The target is an archaeal protein of the MoaD/ThiS family, a group of small sulfur carriers. Its binding site is a largely hydrophobic patch of strands, bordered by loops and the C-terminal tail.

Target sequence: MKIKVKILSGGVKEQNLDVTSESTYEEVLESLHINPEIVLVFRGGNPVPLDEKVTPDNVEILRVVTGG

Starting binder, 89 residues: MAIMKRKLKNLIRKVIKFLDDEGLRDDLEYVLKNVDKLNERDVLKIFKEATQLLEKFFSEEEIISGGFVPDIIVDSKGNEYPFWVVKGQ

This is the structural model for those sequences.
């Protein structure tokens, strides 16, 4: 299954990922080397729990901590 | 959870004013408008990040002078977290 991930951290970066239907959003974040404890994931403008299984929808990853 | 979310919204509002940083304001405002939709893990995550942000830039005395106080936030499992909250809420 492929999903498009938009990363909101000092700019917008888009990337397509190949994931299994059993993957969680937390596992996707870990595969991207993103610490799940410093981001929120939004799908269709709504936050999603990180333990939820990925659907074939585009998502946004917002980094909560900014550089000082 | 309703109390935790109210405390978090107040914290974010005050942090936005206290830091006075345009880039952080935009990100924190995006979080603020979505607090009511967040699950407990993400609420605790934002508390932690806001606390770390205050401590990165200010001493404990400065944070207290800014109208924050330490609090123990307790999650649904009974875990305790030391976070800054807005004084008198």
């Amino acid at each position: 299954m492929k999903i498009k991930v938009k990363i909101l951290s000092g700019g917008v970066k888009e990337q397509n990922l190949d994931v299994t239907s059993e993957s969680t959003y937390e596992e996707v974040l870990e595969s991207l080397h993103i610490n799940p404890e410093i981001v929120l994931v939004f799908r269709g403008g709504n936050p999603v729990p990180l333990d939820e299984k990925v659907t074939p929808d585009n998502v946004e990853i917002l980094r909560v901590v900014t550089g000082g | 959870m309703a109390i935790m979310k109210r405390k978090l919204k107040n914290l974010i509002r005050k942090v936005i004013k206290f830091l006075d940083d345009e880039g952080l304001r935009d990100d924190l405002e995006y979080v603020l408008k979505n607090v009511d939709k967040l699950n407990e893990r993400d609420v605790l995550k934002i508390f932690k990040e806001a606390t770390q942000l205050l401590e990165k830039f200010f001493s404990e005395e400065e944070i207290i002078s800014g109208g924050f106080v330490p609090d123990i936030i307790v999650d649904s499992k009974g875990n305790e977290y030391p976070f800054w909250v807005v004084k008198g809420q």

The binder meets this site with helix 2, helix 3 and the loop between them. Each variant is built on the incumbent, the best design so far, and compared with it. All structures and outcomes here are model predictions, so experiments might tell a different story.

## Variant 1: E49W and K56D

With E49W and K56D, the design is superior by the score and becomes the incumbent. On binder helix 3, W49 lies against target V64 and V65 as the glutamate did, probably a better match for these nonpolar residues. Binder D56 hydrogen-bonds to target T66, which the lysine only grazed. Either change could be responsible.

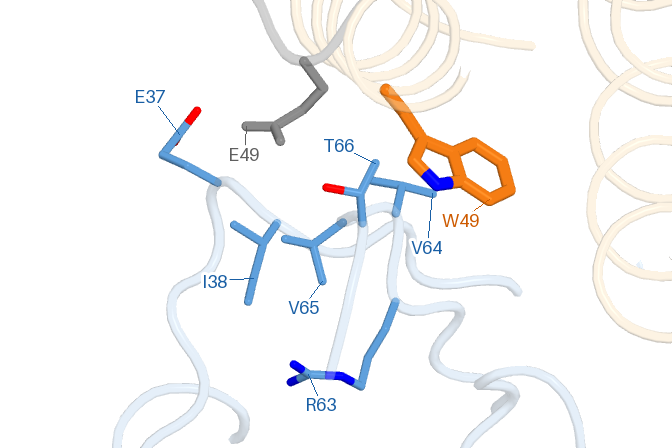
E49W near target V64, V65 and T66, with the old side chain gray, the new one orange and target residues blue. These views use one predicted model apiece and draw its polar contacts as dashes; the text counts only contacts that most of the models share.

## Variant 2: D42Y

D42Y makes the modelled interface deteriorate and is dropped. The tyrosine keeps the aspartate's contact with target L40, reaches P47 and hydrogen-bonds to the backbone of V41 and V48. Elsewhere, binder R41 loses its salt bridge to target E26, and binder I46 leaves target V64. New local contacts do not guarantee an overall gain.

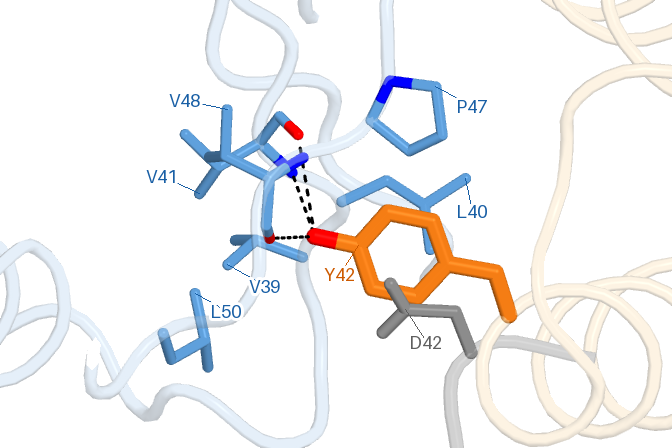
D42Y beside target L40, V41, P47 and V48.

## Variant 3: D42N and K45S

The pair D42N and K45S is far inferior by the score. In the incumbent, binder D42 rests on target L40, while binder K45 hydrogen-bonds to the backbone of target P36 and V39. Serine is probably too short to do likewise, but the variant cannot be placed reliably, and neither change can be singled out.

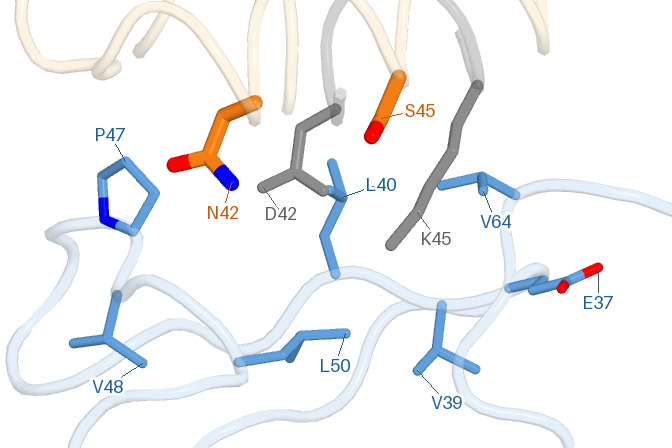
D42N and K45S with target E37, V39, L40 and V64.

## Variant 4: N39M

N39M is inferior by the score. In the binder's loop, methionine settles against target P49, which asparagine hardly reached. Binder R41 and I46 again lose target E26 and V64 respectively, though the contacts offer no firm explanation.

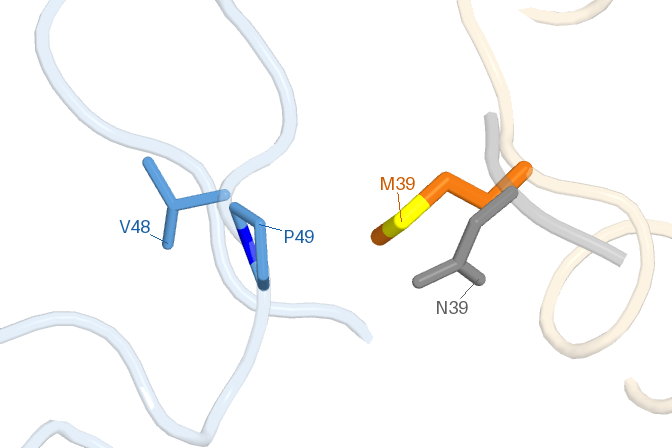
N39M next to target V48 and P49.

## Variant 5: Y30F

The modelled interface improves with Y30F, which is carried forward. The tyrosine touched target F42 and hydrogen-bonded to E60. Phenylalanine gives up that bond but lies against target L8, F42, G45 and E60, suggesting that the ring seats better without its hydroxyl. Nearby, binder D27 gains contact with target L8 and a hydrogen bond to the S9 backbone.

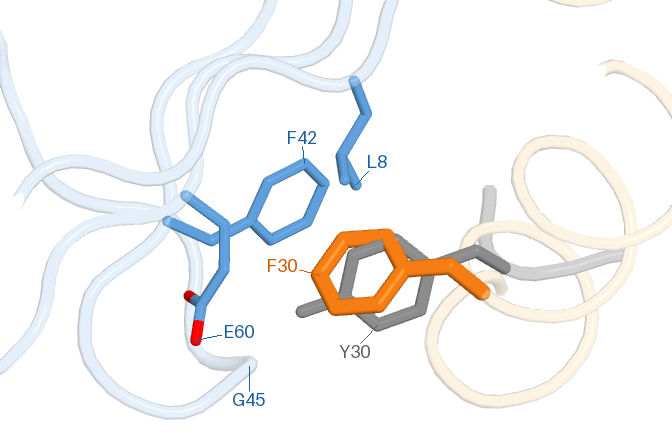
Y30F among target L8, F42, G45 and E60.

## Variant 6: N34G and K37I

Combining N34G and K37I causes the modelled interface to deteriorate sharply. Glycine loses the asparagine's contact with target G45 and may loosen helix 2. Isoleucine stays against target N46 and P47 but cannot make the lysine's hydrogen bonds to N46 and the G45 backbone. Both changes may contribute.

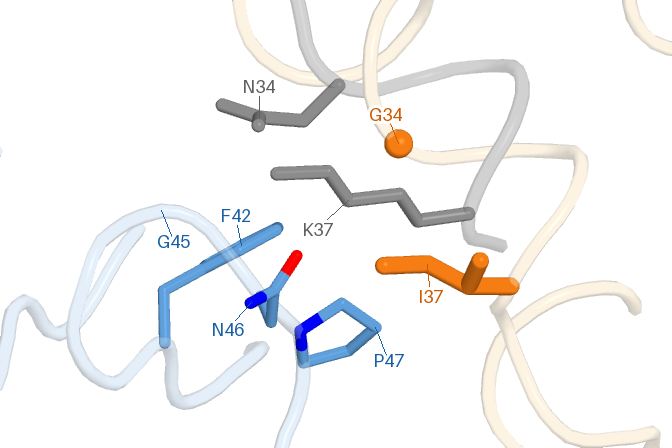
N34G and K37I facing target F42, G45, N46 and P47.

## Variant 7: D27M

By the score, D27M is far inferior. The aspartate touches target L8 and L62 and hydrogen-bonds to the backbone of S9 and G10, whereas methionine retains only L62. A carboxylate is well suited to backbone NH groups, so it probably anchors helix 2 to this target loop.

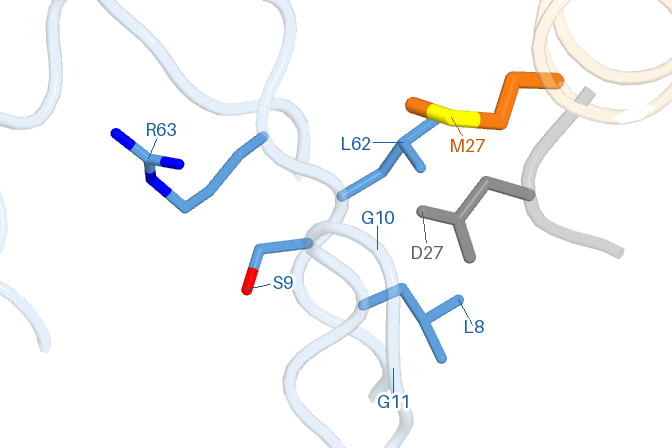
D27M near target L8, S9, G10 and L62.

## Variant 8: D27I and L38F

D27I with L38F is also far inferior by the score. Binder F38 spreads over target L40, F42 and P47, where leucine met only F42. Isoleucine, however, keeps only target L62 and forfeits the backbone bonds. The resemblance to D27M points to binder position 27, although L38F is not tested alone.

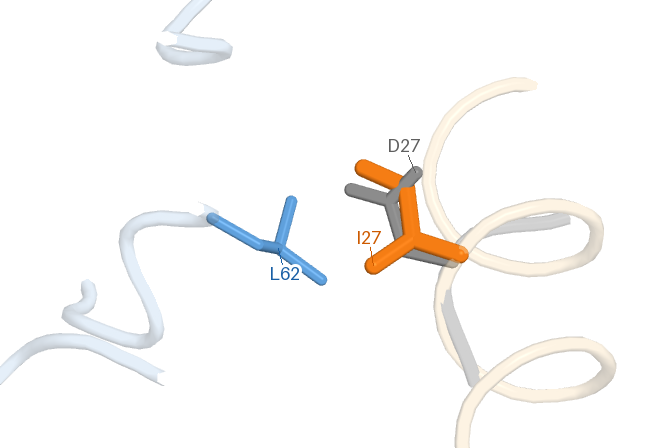
D27I beside target L62, with the old binder superimposed on the new pose.

## Variant 9: W49I

With W49I, the modelled interface deteriorates greatly. Tryptophan spans target L62, V64 and V65, while isoleucine meets I38 and V64. The binder shifts, and its D27 loses the bonds to target S9 and G10. Hydrophobicity alone seems unable to replace a broad ring.

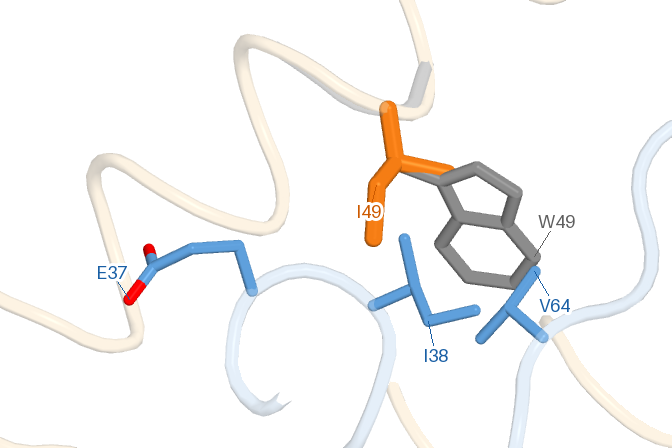
W49I with target E37, I38 and V64, the old binder overlaid on the new pose.

## Variant 10: L24Q

L24Q leaves the score about level, and the incumbent stays. Both side chains only brush target G10, which may be why polarity matters little here.

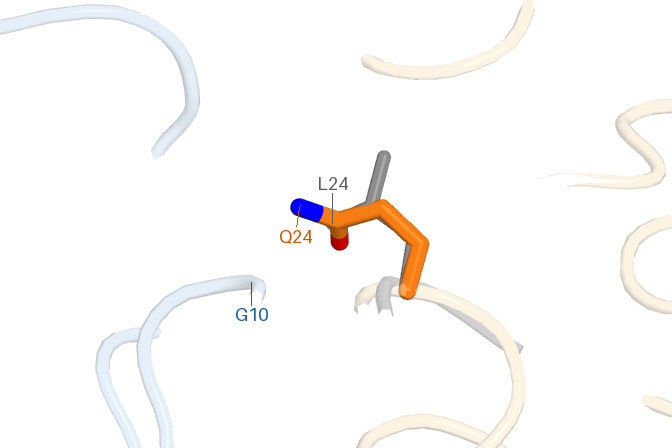
L24Q near target G10.

## Variant 11: N34R

N34R is superior by the score and joins the incumbent. Asparagine touched only target G45. Arginine keeps that contact, hydrogen-bonds to the G45 backbone and lies against target F42. Its long stem and polar tip appear to suit a spot where an aromatic ring adjoins exposed backbone.

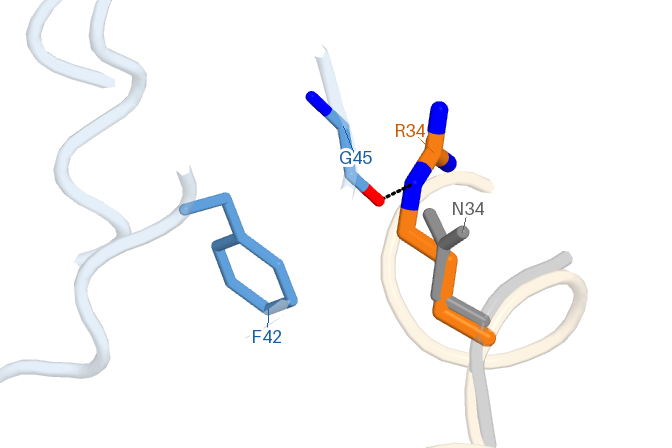
N34R alongside target F42 and G45.

## Variant 12: D42E and I46V

Together, D42E and I46V improve the modelled interface, and both are kept. Glutamate rests on target L40 as aspartate did, while valine draws back from target L40 and V64, which isoleucine contacted. These contacts do not explain the gain or show which change supplies it.

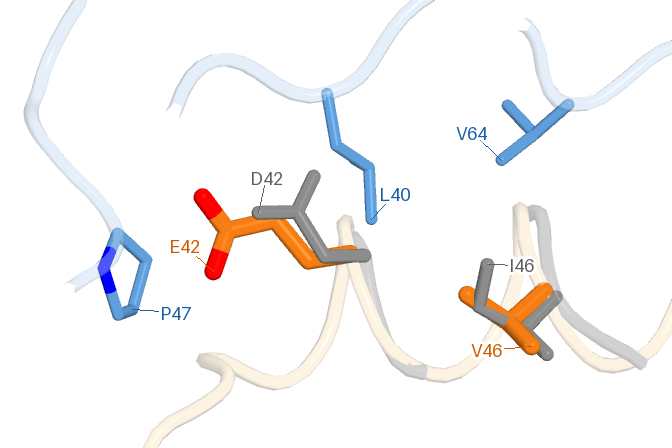
D42E and I46V with target L40, P47 and V64.

## Variant 13: E42I and L53R

The variant carrying E42I and L53R is far inferior by the score. Isoleucine preserves the contact with target L40 but removes a charge, and arginine fails to maintain the leucine's contact with target T66. Binder K45 also trades its backbone bond to target P36 for one to E37. The cost cannot be assigned to either change alone.

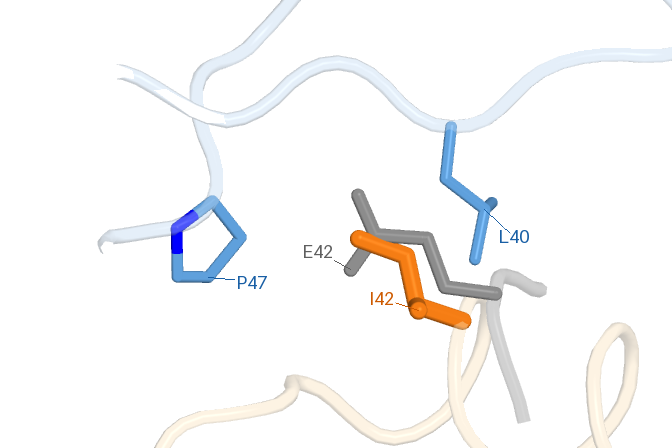
E42I beside target L40 and P47.

## Variant 14: W49Q

W49Q brings a steep deterioration of the modelled interface. Glutamine hydrogen-bonds to the backbone of target I38 and still touches V64, but loses L62 and V65. The added bond apparently cannot repay the loss of the ring's nonpolar surface.

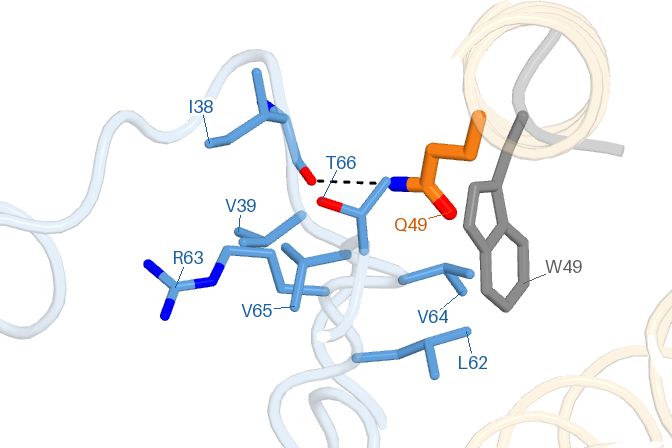
W49Q among target I38, L62, V64 and V65.

## Variant 15: W49Y

W49Y is comparable by the score, so tryptophan remains. Tyrosine keeps target V64 and V65 and exchanges L62 for T66. Set beside isoleucine and glutamine, it suggests that this position needs an aromatic face, which either ring can offer.

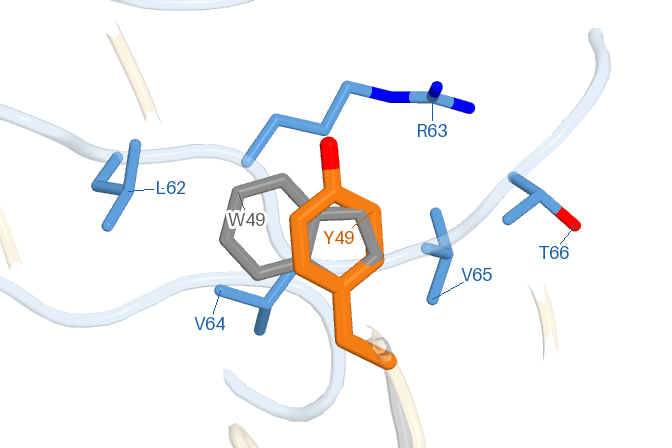
W49Y near target L62, V64, V65 and T66.

## Variant 16: Q52D

The modelled interface holds roughly steady with Q52D, which is not adopted. The shorter aspartate scarcely reaches target T66, where glutamine rested, so that contact probably contributes little.

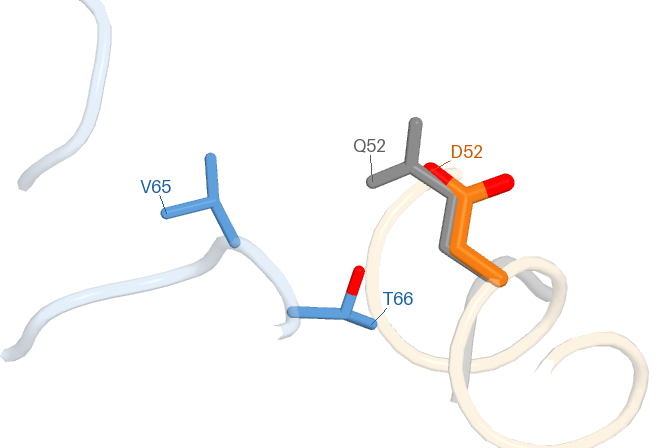
Q52D next to target V65 and T66.

## Variant 17: D27W

D27W is far inferior to the incumbent by the score. Tryptophan retains both target L8 and L62, yet lacks the aspartate's bonds to the S9 and G10 backbone. This strengthens the inference that those bonds matter more than nonpolar contact here.

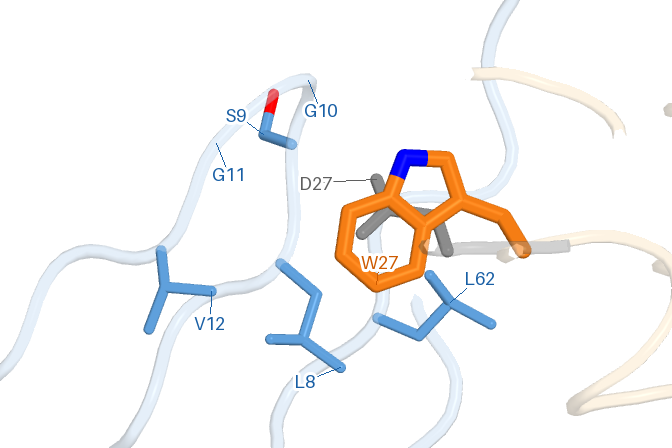
D27W facing target L8, S9, G10 and L62.

## Variant 18: K45L

After K45L, the modelled interface deteriorates. Leucine keeps target V64 but loses E37 and the hydrogen bonds to the P36 and V39 backbone. The likely missing piece is the lysine's amino group, a good donor to backbone carbonyls.

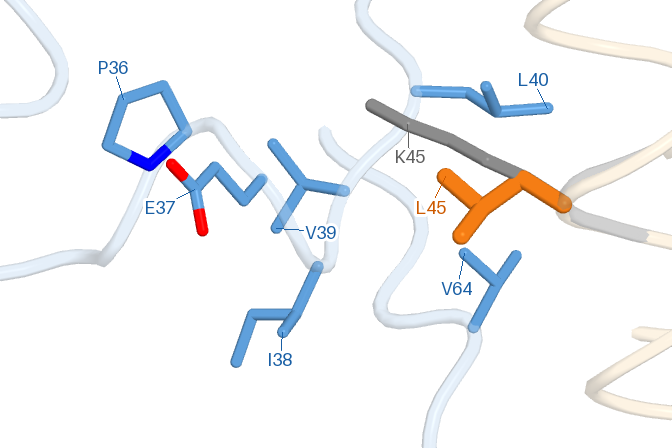
K45L with target P36, E37, V39 and V64.

## Variant 19: F30H

F30H proves far inferior by the score. Histidine touches target L8, F42 and E60 as phenylalanine does, and adds a hydrogen bond to E60, but binder R34 loses its hold on target G45. Tyrosine also bonded to E60 and trailed phenylalanine, so a wholly nonpolar ring seems preferable.

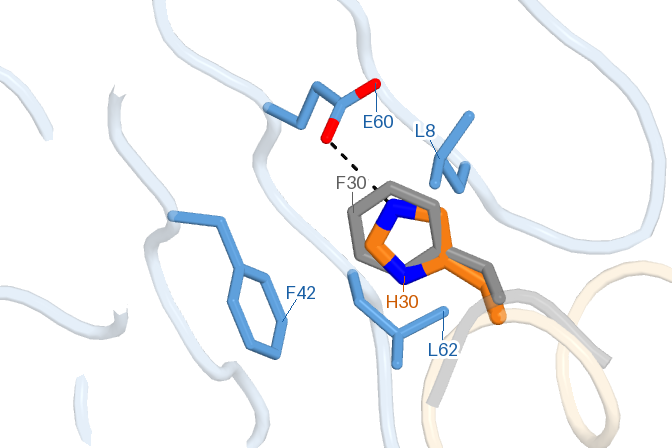
F30H among target L8, F42, E60 and L62.

## The final design

The best design is variant 12, which carries Y30F, N34R, D42E, I46V, E49W and K56D. It is far superior to the start by the score, and its interface is predicted with confidence.

Final sequence: MAIMKRKLKNLIRKVIKFLDDEGLRDDLEFVLKRVDKLNEREVLKVFKWATQLLEDFFSEEEIISGGFVPDIIVDSKGNEYPFWVVKGQ

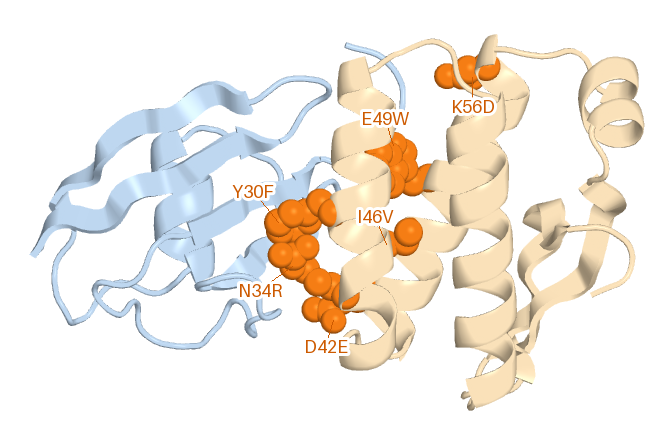
The final complex, with the target pale blue, the binder pale orange and side chains that differ from the start as orange spheres.

## What this target wants

The predictions favor two aromatic binder residues over the hydrophobic patch: phenylalanine at 30 against target L8 and F42, and tryptophan or tyrosine at 49 against target V64 and V65. Around them, they favor side chains that hydrogen-bond to the target's backbone: aspartate at 27 for S9 and G10, arginine at 34 for G45, and lysine at 45 for P36 and V39.

Binder K37, E42, V46, L53 and D56 are reasonable to keep, though their support comes from paired changes. Binder positions 24 and 52 tolerate the alternatives tried. The predictions argue against hydrophobic replacements at 27 or 45, histidine at 30, methionine at 39, tyrosine at 42 and loss of the ring at 49, even when the replacement adds a contact of its own.